Nanobody replacements against a bacterial BrnT family toxin

Target, the BrnT family toxin: MEFEWDDDKAAANLRKHGVAFEDAVRVFFDPLAIREQDRVVDGEERWQIIGTIGGYTLLLVAHTTTDQNNGKELIRIISARKAEKIERRRYEAS

Starting nanobody, numbered sequentially along the chain: EVQLQASGGGFVQPGGSLRLSCAASGYTFKYFDMGWFRQAPGKEREFVSAIDSNSDGRTYYADSVKGRFTISRDNSKNTVYLQMNSLRAEDTATYYCAPVALVQGGWINVFPDYWGQGTQVTVSS

Here is the predicted structure of the unmutated complex.
Amino acid sequence: MEFEWDDDKAAANLRKHGVAFEDAVRVFFDPLAIREQDRVVDGEERWQIIGTIGGYTLLLVAHTTTDQNNGKELIRIISARKAEKIERRRYEAS
Amino acid sequence: EVQLQASGGGFVQPGGSLRLSCAASGYTFKYFDMGWFRQAPGKEREFVSAIDSNSDGRTYYADSVKGRFTISRDNSKNTVYLQMNSLRAEDTATYYCAPVALVQGGWINVFPDYWGQGTQVTVSS
Repeated sequence: MEFEWDDDKAAANLRKHGVAFEDAVRVFFDPLAIREQDRVVDGEERWQIIGTIGGYTLLLVAHTTTDQNNGKELIRIISARKAEKIERRRYEAS
Repeated sequence: EVQLQASGGGFVQPGGSLRLSCAASGYTFKYFDMGWFRQAPGKEREFVSAIDSNSDGRTYYADSVKGRFTISRDNSKNTVYLQMNSLRAEDTATYYCAPVALVQGGWINVFPDYWGQGTQVTVSS
């Protein structure tokens, strides 16, 4: 997997939610992570992933995905925040 | 828990060679890109080399080591290697291995709490 984002959105997300996109990348390597399609907007699939970055920190990360010619998935991070109570329950039930 | 154990460092003269090894555990090694980083005293940790997880394993090198260092991996042993040839004094550092991802700022350790102790390489006449 390769990762990208808009730097202005990353800075805004850090100010609003206290989550750096560099840290949010780690969610994609949680073997217990829950991925689900959120919606399709203008032919672009929008996804959410719920996973841990270590300790008790559980994140919800909104992203898109694109298959690349090199065989690697390209993940664009849109937003990242701490999981809410209902999202934590879903993660713990899985 | 993720564990990363680098070894094979030592004292070597300029122009010499060393082969570093890194044994990994606590995750499914074959699904991860692997990389080497180094940190000299008083300097920031810097990227050295990476190798893709797939069978054709693309390799990546910092400009300062290209042509002198060769990264390889053995998925059956959960091990990544760094063959270092034509060593120079500026290669003196502690060398660390990690599972990596390419992000918009370069290569990062995807498990940043698990750098391990590294292995010391000292190149001196």

Every structure and binding effect described here was predicted by computation, not measured.

1. The mutant p.Phe32Tyr/p.Gly57Arg/p.Arg58Thr gave a predicted loss against the starting design, which stayed as the template (the best design so far). In the template, Phe32 in CDR1 rested against target Phe29, while in CDR2 Arg58 grazed target Asn70 and Gly57 had no steady partner. The mutant could not be placed reliably on the target, and none of its replacements could be blamed individually.

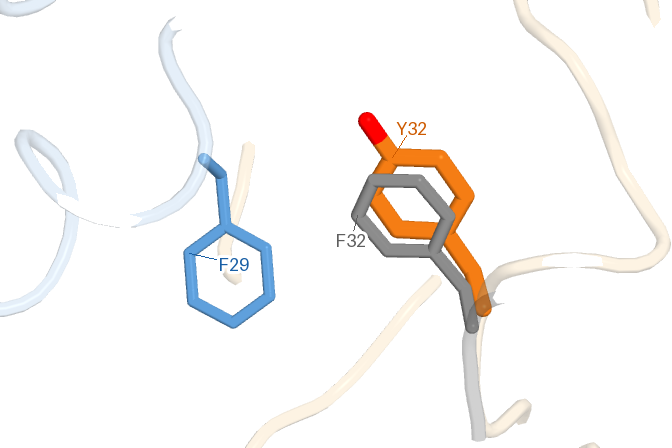
The p.Phe32Tyr replacement beside target Phe29, with the old side chain gray, the new one orange and the target blue. In every panel, a dashed line is a polar contact in that particular model; the text counts only contacts that most of the models share.

2. On its own, p.Phe32Lys was predicted to impair binding severely. The aromatic ring that had met target Phe29 became a flexible, charged side chain, and no dependable binding pose emerged. Lysine was probably a poor partner for this nonpolar spot on a target helix.

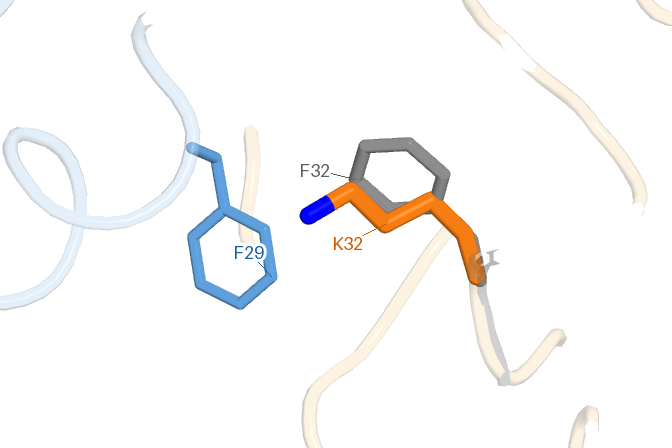
The p.Phe32Lys mutant laid onto the template's pose, with target Phe29.

3. A large predicted loss followed p.Gln104Trp in CDR3. Gln104 had made a backbone hydrogen bond with target Phe3, lain against Trp5, and hydrogen-bonded to both the Trp5 backbone and Asp7. The mutant's pose was uncertain, but a bulky indole presumably could not reproduce the polar contacts of a slim amide.

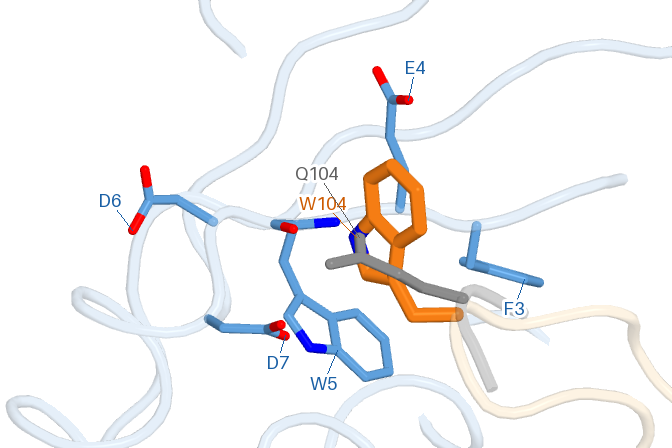
The p.Gln104Trp replacement with target Phe3, Glu4, Trp5, Asp6 and Asp7.

4. The pair p.Val103Ile/p.Gln104Ile was expected to reduce affinity. Binder Val103 had nestled against target Phe3 and Trp5, and isoleucine kept that position nonpolar while adding a carbon. At 104 it removed the side chain's ability to hydrogen-bond. Either change might have hurt, and the model offered no trustworthy arrangement to tell them apart.

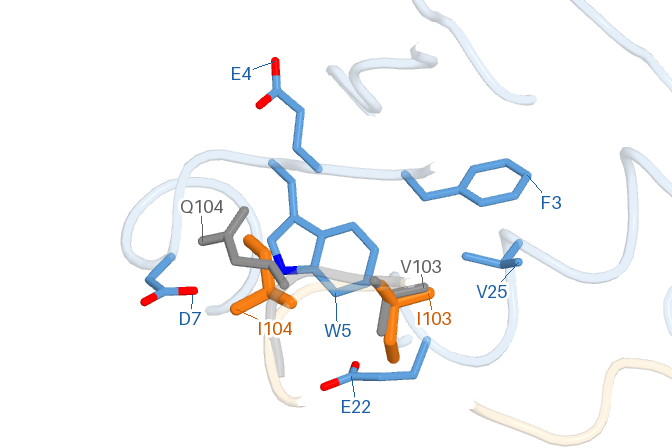
The p.Val103Ile/p.Gln104Ile pair among target Phe3, Glu4, Trp5, Asp7, Glu22 and Val25.

5. With p.Asp52Glu/p.Val103Ala/p.Gln104Glu, the predicted loss was large. These replacements lengthened the acid that had formed a salt bridge with target Lys72, shrank the side chain against target Phe3 and Trp5, and put a negative charge on the partner of target Asp7. Poorer packing and charge repulsion were both plausible, although the complex was too uncertain to show either.

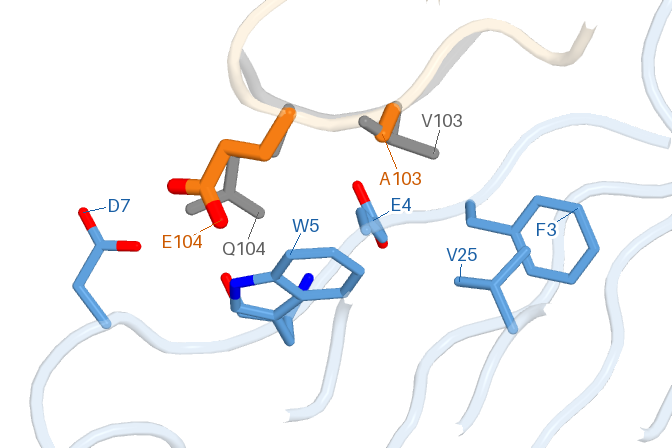
The p.Val103Ala/p.Gln104Glu replacements laid onto the template's pose, with target Phe3, Glu4, Trp5, Asp7 and Val25.

6. Combining p.Val103Met/p.Gln104Val/p.Pro112Asp was predicted to impair binding greatly. Binder Pro112 had leaned on target Arg26. An aspartate could in principle pair with that arginine, but no reliable pose supported this. The mutant also gave up proline's rigidity, the amide at 104 and the compact valine at 103, so the cause stayed unresolved.

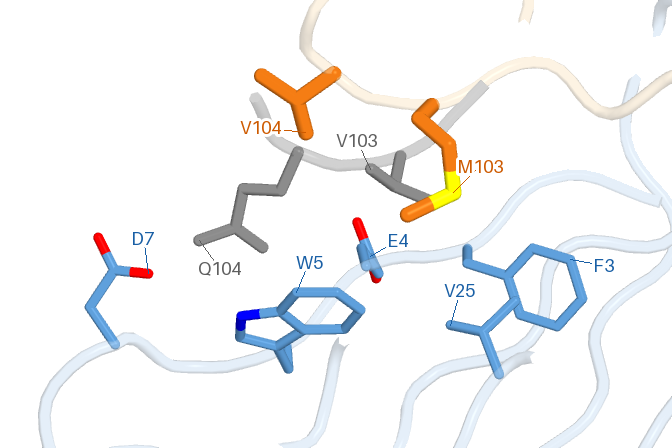
The p.Val103Met/p.Gln104Val replacements with target Phe3, Glu4, Trp5, Asp7 and Val25.

7. Predicted binding was essentially unchanged by p.Arg58Leu, and the starting design remained the template. Leucine brushed target Asn70 as lightly as arginine had, suggesting that the charge at binder position 58 mattered little here. Elsewhere, binder Gln104 picked up a contact with target Glu4.

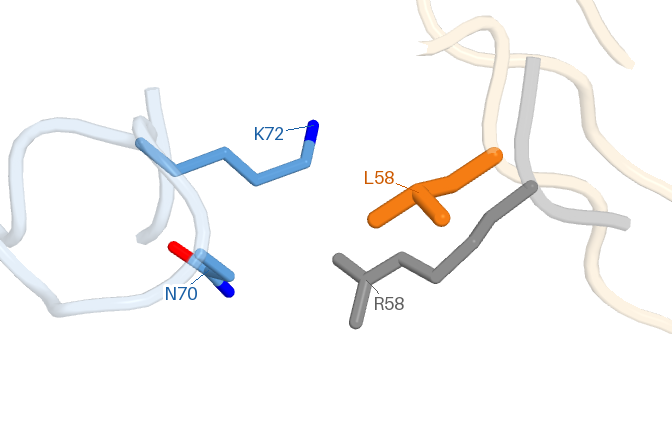
The p.Arg58Leu replacement near target Asn70 and Lys72.

8. In CDR3, p.Asp113Gly produced a large predicted gain and became the template. Neither aspartate nor glycine made steady contact with the target. Binder Gln104 again gained a contact with target Glu4, but that had brought no benefit in mutant 7, so the contacts did not explain the result. Glycine's backbone freedom may have helped the loop settle.

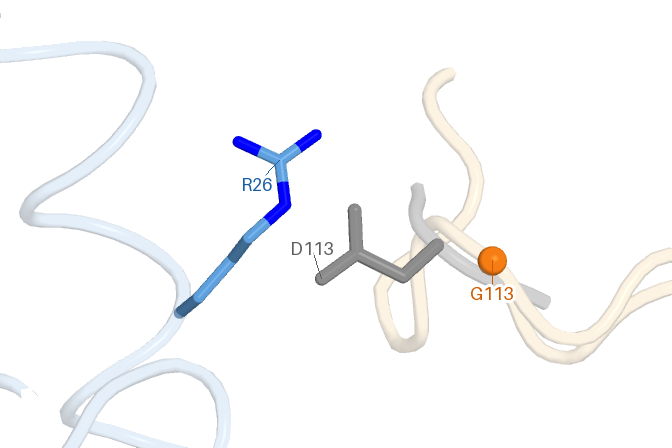
The p.Asp113Gly replacement with target Arg26.

9. The replacement p.Phe111Lys was expected to reduce affinity sharply. In the new template, binder Phe111 only skimmed target Phe29, and lysine did the same. Such similar contacts could not account for the size of the effect.

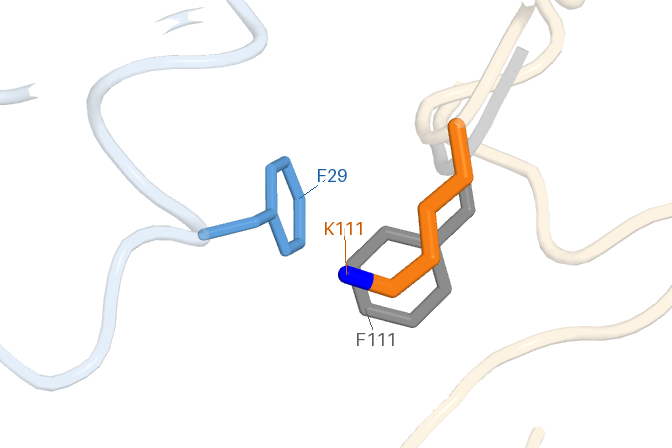
The p.Phe111Lys replacement beside target Phe29.

10. The mutant p.Asn109Ser/p.Phe111Lys also gave a large predicted loss. Binder Asn109 had lacked a steady partner, whereas serine came lightly against target Arg26, and Lys111 still just reached target Phe29. Adding the small polar serine therefore did not rescue the lysine mutant.

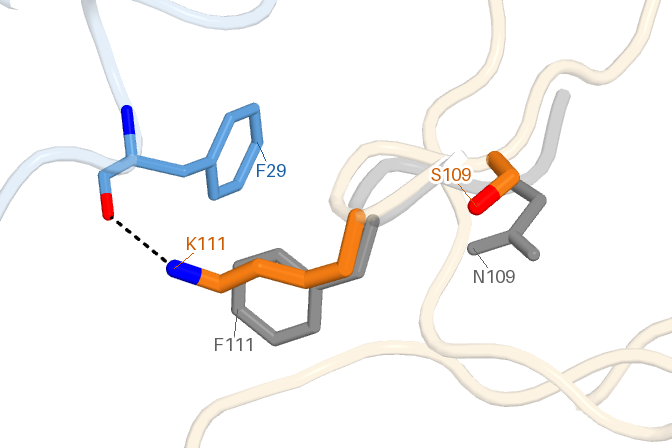
The p.Asn109Ser/p.Phe111Lys pair with target Phe29.

11. The combination p.Tyr31Asp/p.Asn109Ser/p.Phe111Lys was predicted to improve binding, and all three replacements entered the template. None of the new residues held a steady target contact, and even the faint one between position 111 and target Phe29 disappeared. Only p.Tyr31Asp in CDR1 separated this mutant from the previous one, so it made the difference in this background. The contacts did not reveal why, and it was never tried alone.

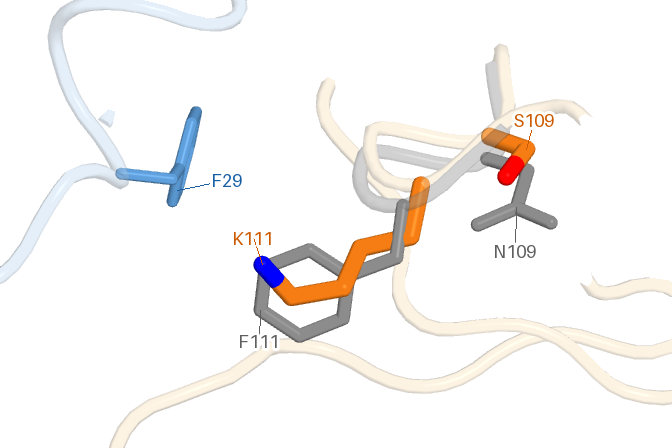
The p.Asn109Ser/p.Phe111Lys portion of the triple mutant, with target Phe29.

12. A predicted loss came with p.Ala101Phe/p.Gln104Val. Binder Ala101 had fitted against target Phe3 and Phe29, and phenylalanine additionally reached Met1, Val25 and Phe28. Val104 kept the contact with target Glu4 but lost the Trp5 packing and the hydrogen bonds to Phe3, Trp5 and Asp7. Binder Val2, Tyr27 and Pro99 now met target Phe29, while Val103 left target Val25. This suggested a shifted fit in which broader nonpolar contact did not make up for the missing hydrogen bonds.

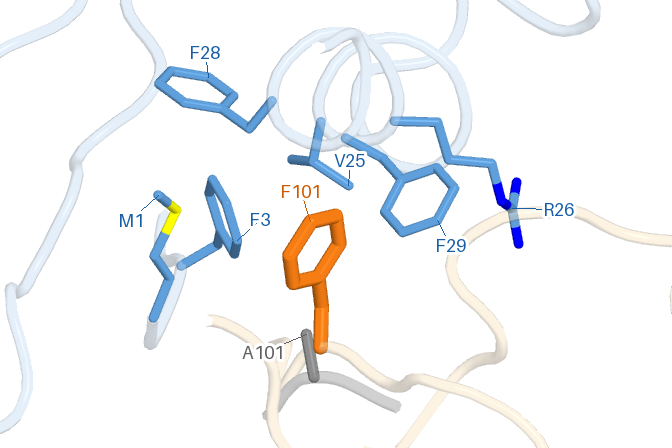
The p.Ala101Phe replacement among target Met1, Phe3, Val25, Arg26, Phe28 and Phe29.

13. Together, p.Arg58Trp/p.Val110Leu/p.Pro112Ala were expected to reduce affinity. Trp58 lost the contact that arginine made with target Asn70. Leu110 kept target Phe29 and added Val25, while Ala112 traded proline's packing against target Arg26 for glancing contacts with Arg26, Ile53 and Gly54. Binder Val2, Tyr27 and Pro99 again moved against target Phe29, and Ala101 lost it. The interface seemed to have rearranged, with no single replacement identifiable as the cause.

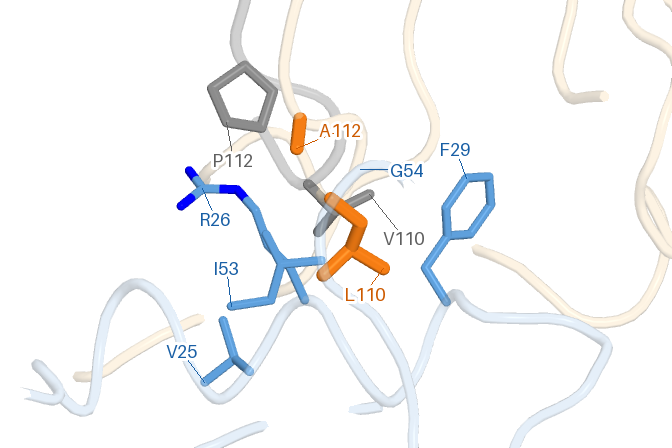
The p.Val110Leu/p.Pro112Ala replacements with target Val25, Arg26, Phe29, Ile53 and Gly54.

14. The CDR3 pair p.Leu102Lys/p.Gly106Lys was expected to enhance affinity, and both were carried into the template. Like leucine, Lys102 lay along target Glu2 and kept the backbone hydrogen bond with target Phe3. Position 106 had no steady contact before or after. Added positive charge may have suited the target's acidic N-terminal stretch, although no new salt bridge appeared and neither lysine was tested separately.

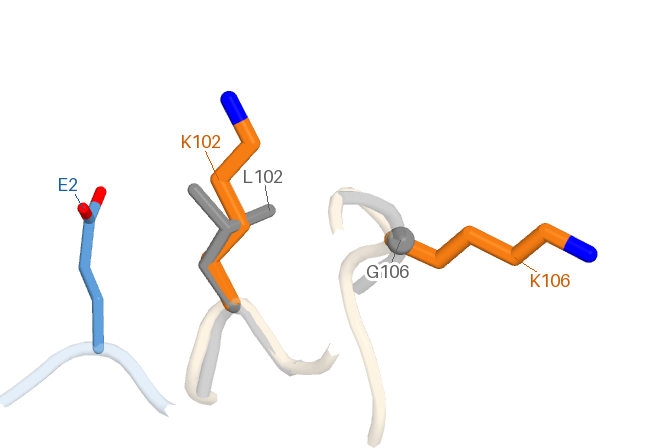
The p.Leu102Lys/p.Gly106Lys pair with target Glu2.

15. In CDR1, p.Phe32Val was predicted to impair binding. Phenylalanine had pressed against target Phe29, whereas valine found no steady partner. Being nonpolar was apparently not enough, and the position seemed to need the ring's reach as well.

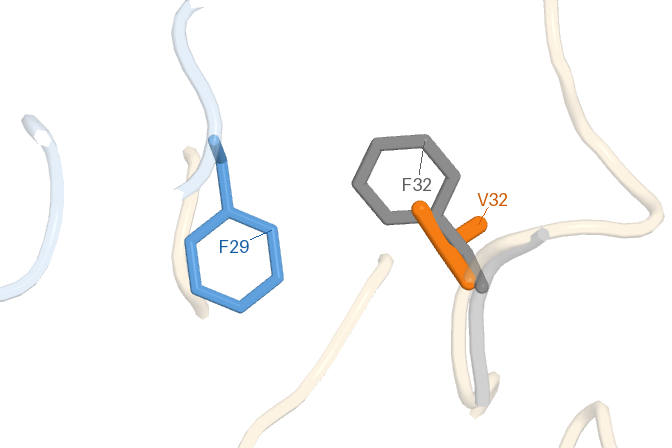
The p.Phe32Val replacement beside target Phe29.

16. Tried alone, p.Asp52Glu gave a predicted loss. Binder Glu52 still lay against target Lys72, but the salt bridge made by aspartate was gone. Because the charge was unchanged, the extra methylene probably put the carboxylate in the wrong place for pairing.

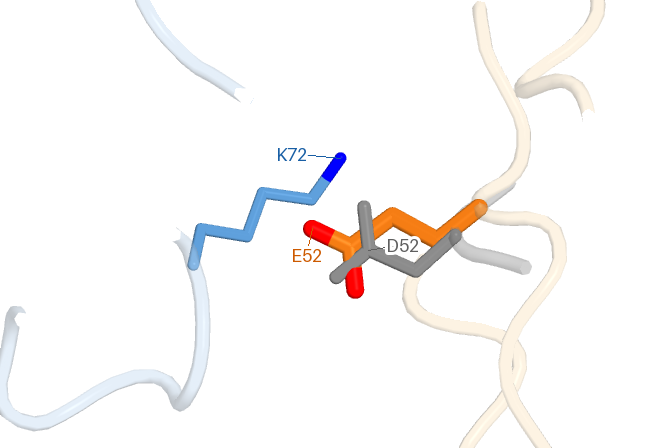
The p.Asp52Glu replacement beside target Lys72.

17. For p.Val103Lys, the predicted loss was large. Binder Val103 had sat among target Phe3, Trp5 and Val25, and the mutant could not be positioned with confidence. Pushing a long, charged side chain into that hydrophobic cluster was the likely problem, in contrast to neighbouring position 102, where lysine met a glutamate.

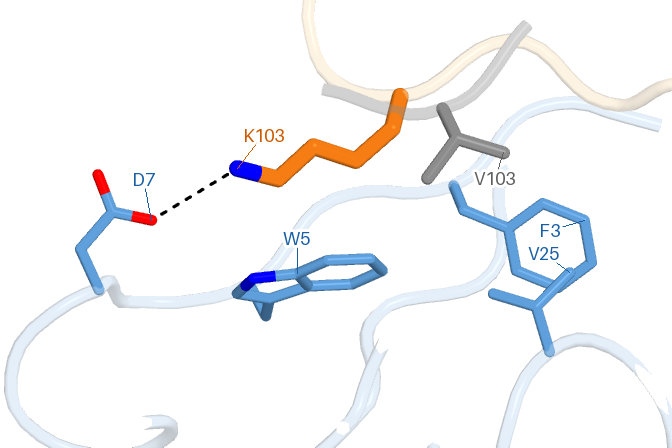
The p.Val103Lys replacement with target Phe3, Trp5, Asp7 and Val25.

18. In CDR2, p.Asp56Glu left predicted binding about the same, and the template was retained. Aspartate had made no steady contact, and the longer glutamate only grazed target Asn70. Unlike position 52, this site had no salt bridge with the target to lose, which may explain its tolerance.

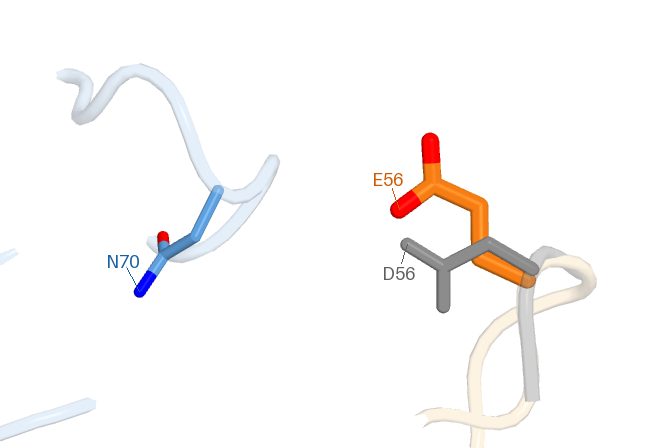
The p.Asp56Glu replacement near target Asn70.

The best design overall was mutant 14, a large predicted gain over the start with a confidently modelled interface. It carried p.Tyr31Asp/p.Leu102Lys/p.Gly106Lys/p.Asn109Ser/p.Phe111Lys/p.Asp113Gly.

Final nanobody: EVQLQASGGGFVQPGGSLRLSCAASGYTFKDFDMGWFRQAPGKEREFVSAIDSNSDGRTYYADSVKGRFTISRDNSKNTVYLQMNSLRAEDTATYYCAPVAKVQGKWISVKPGYWGQGTQVTVSS

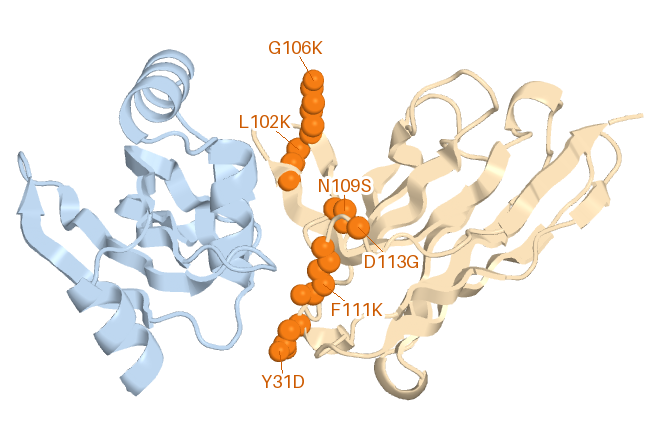
The whole final complex, with the target pale blue, the binder pale orange and the side chains that differ from the start as orange spheres.

Against this target, the predictions favored a CDR3 running along the toxin's N-terminal strand, with binder positions 102 and 104 making backbone hydrogen bonds to target Phe3. They favored glutamine at 104 for target Trp5 and Asp7, and a compact, nonpolar valine at 103 for target Phe3, Trp5 and Val25. Target Phe29 was covered by the binder's aromatic Phe32 and small Ala101 and Val110, with Pro112 against target Arg26. Binder Asp33 and Asp52 supplied salt bridges to target Lys72.

The predicted gains left those side chains intact. They came from glycine at 113, the lysine pair at 102 and 106, and aspartate at 31 alongside Ser109 and Lys111, mostly at sites without steady target contact. The predictions argued against lysine at 32 or 103, a short side chain at 32, a longer acid at 52, and Lys111 without Asp31. They also favored leaving Gln104 alone, since every mutant that replaced it was expected to bind less well.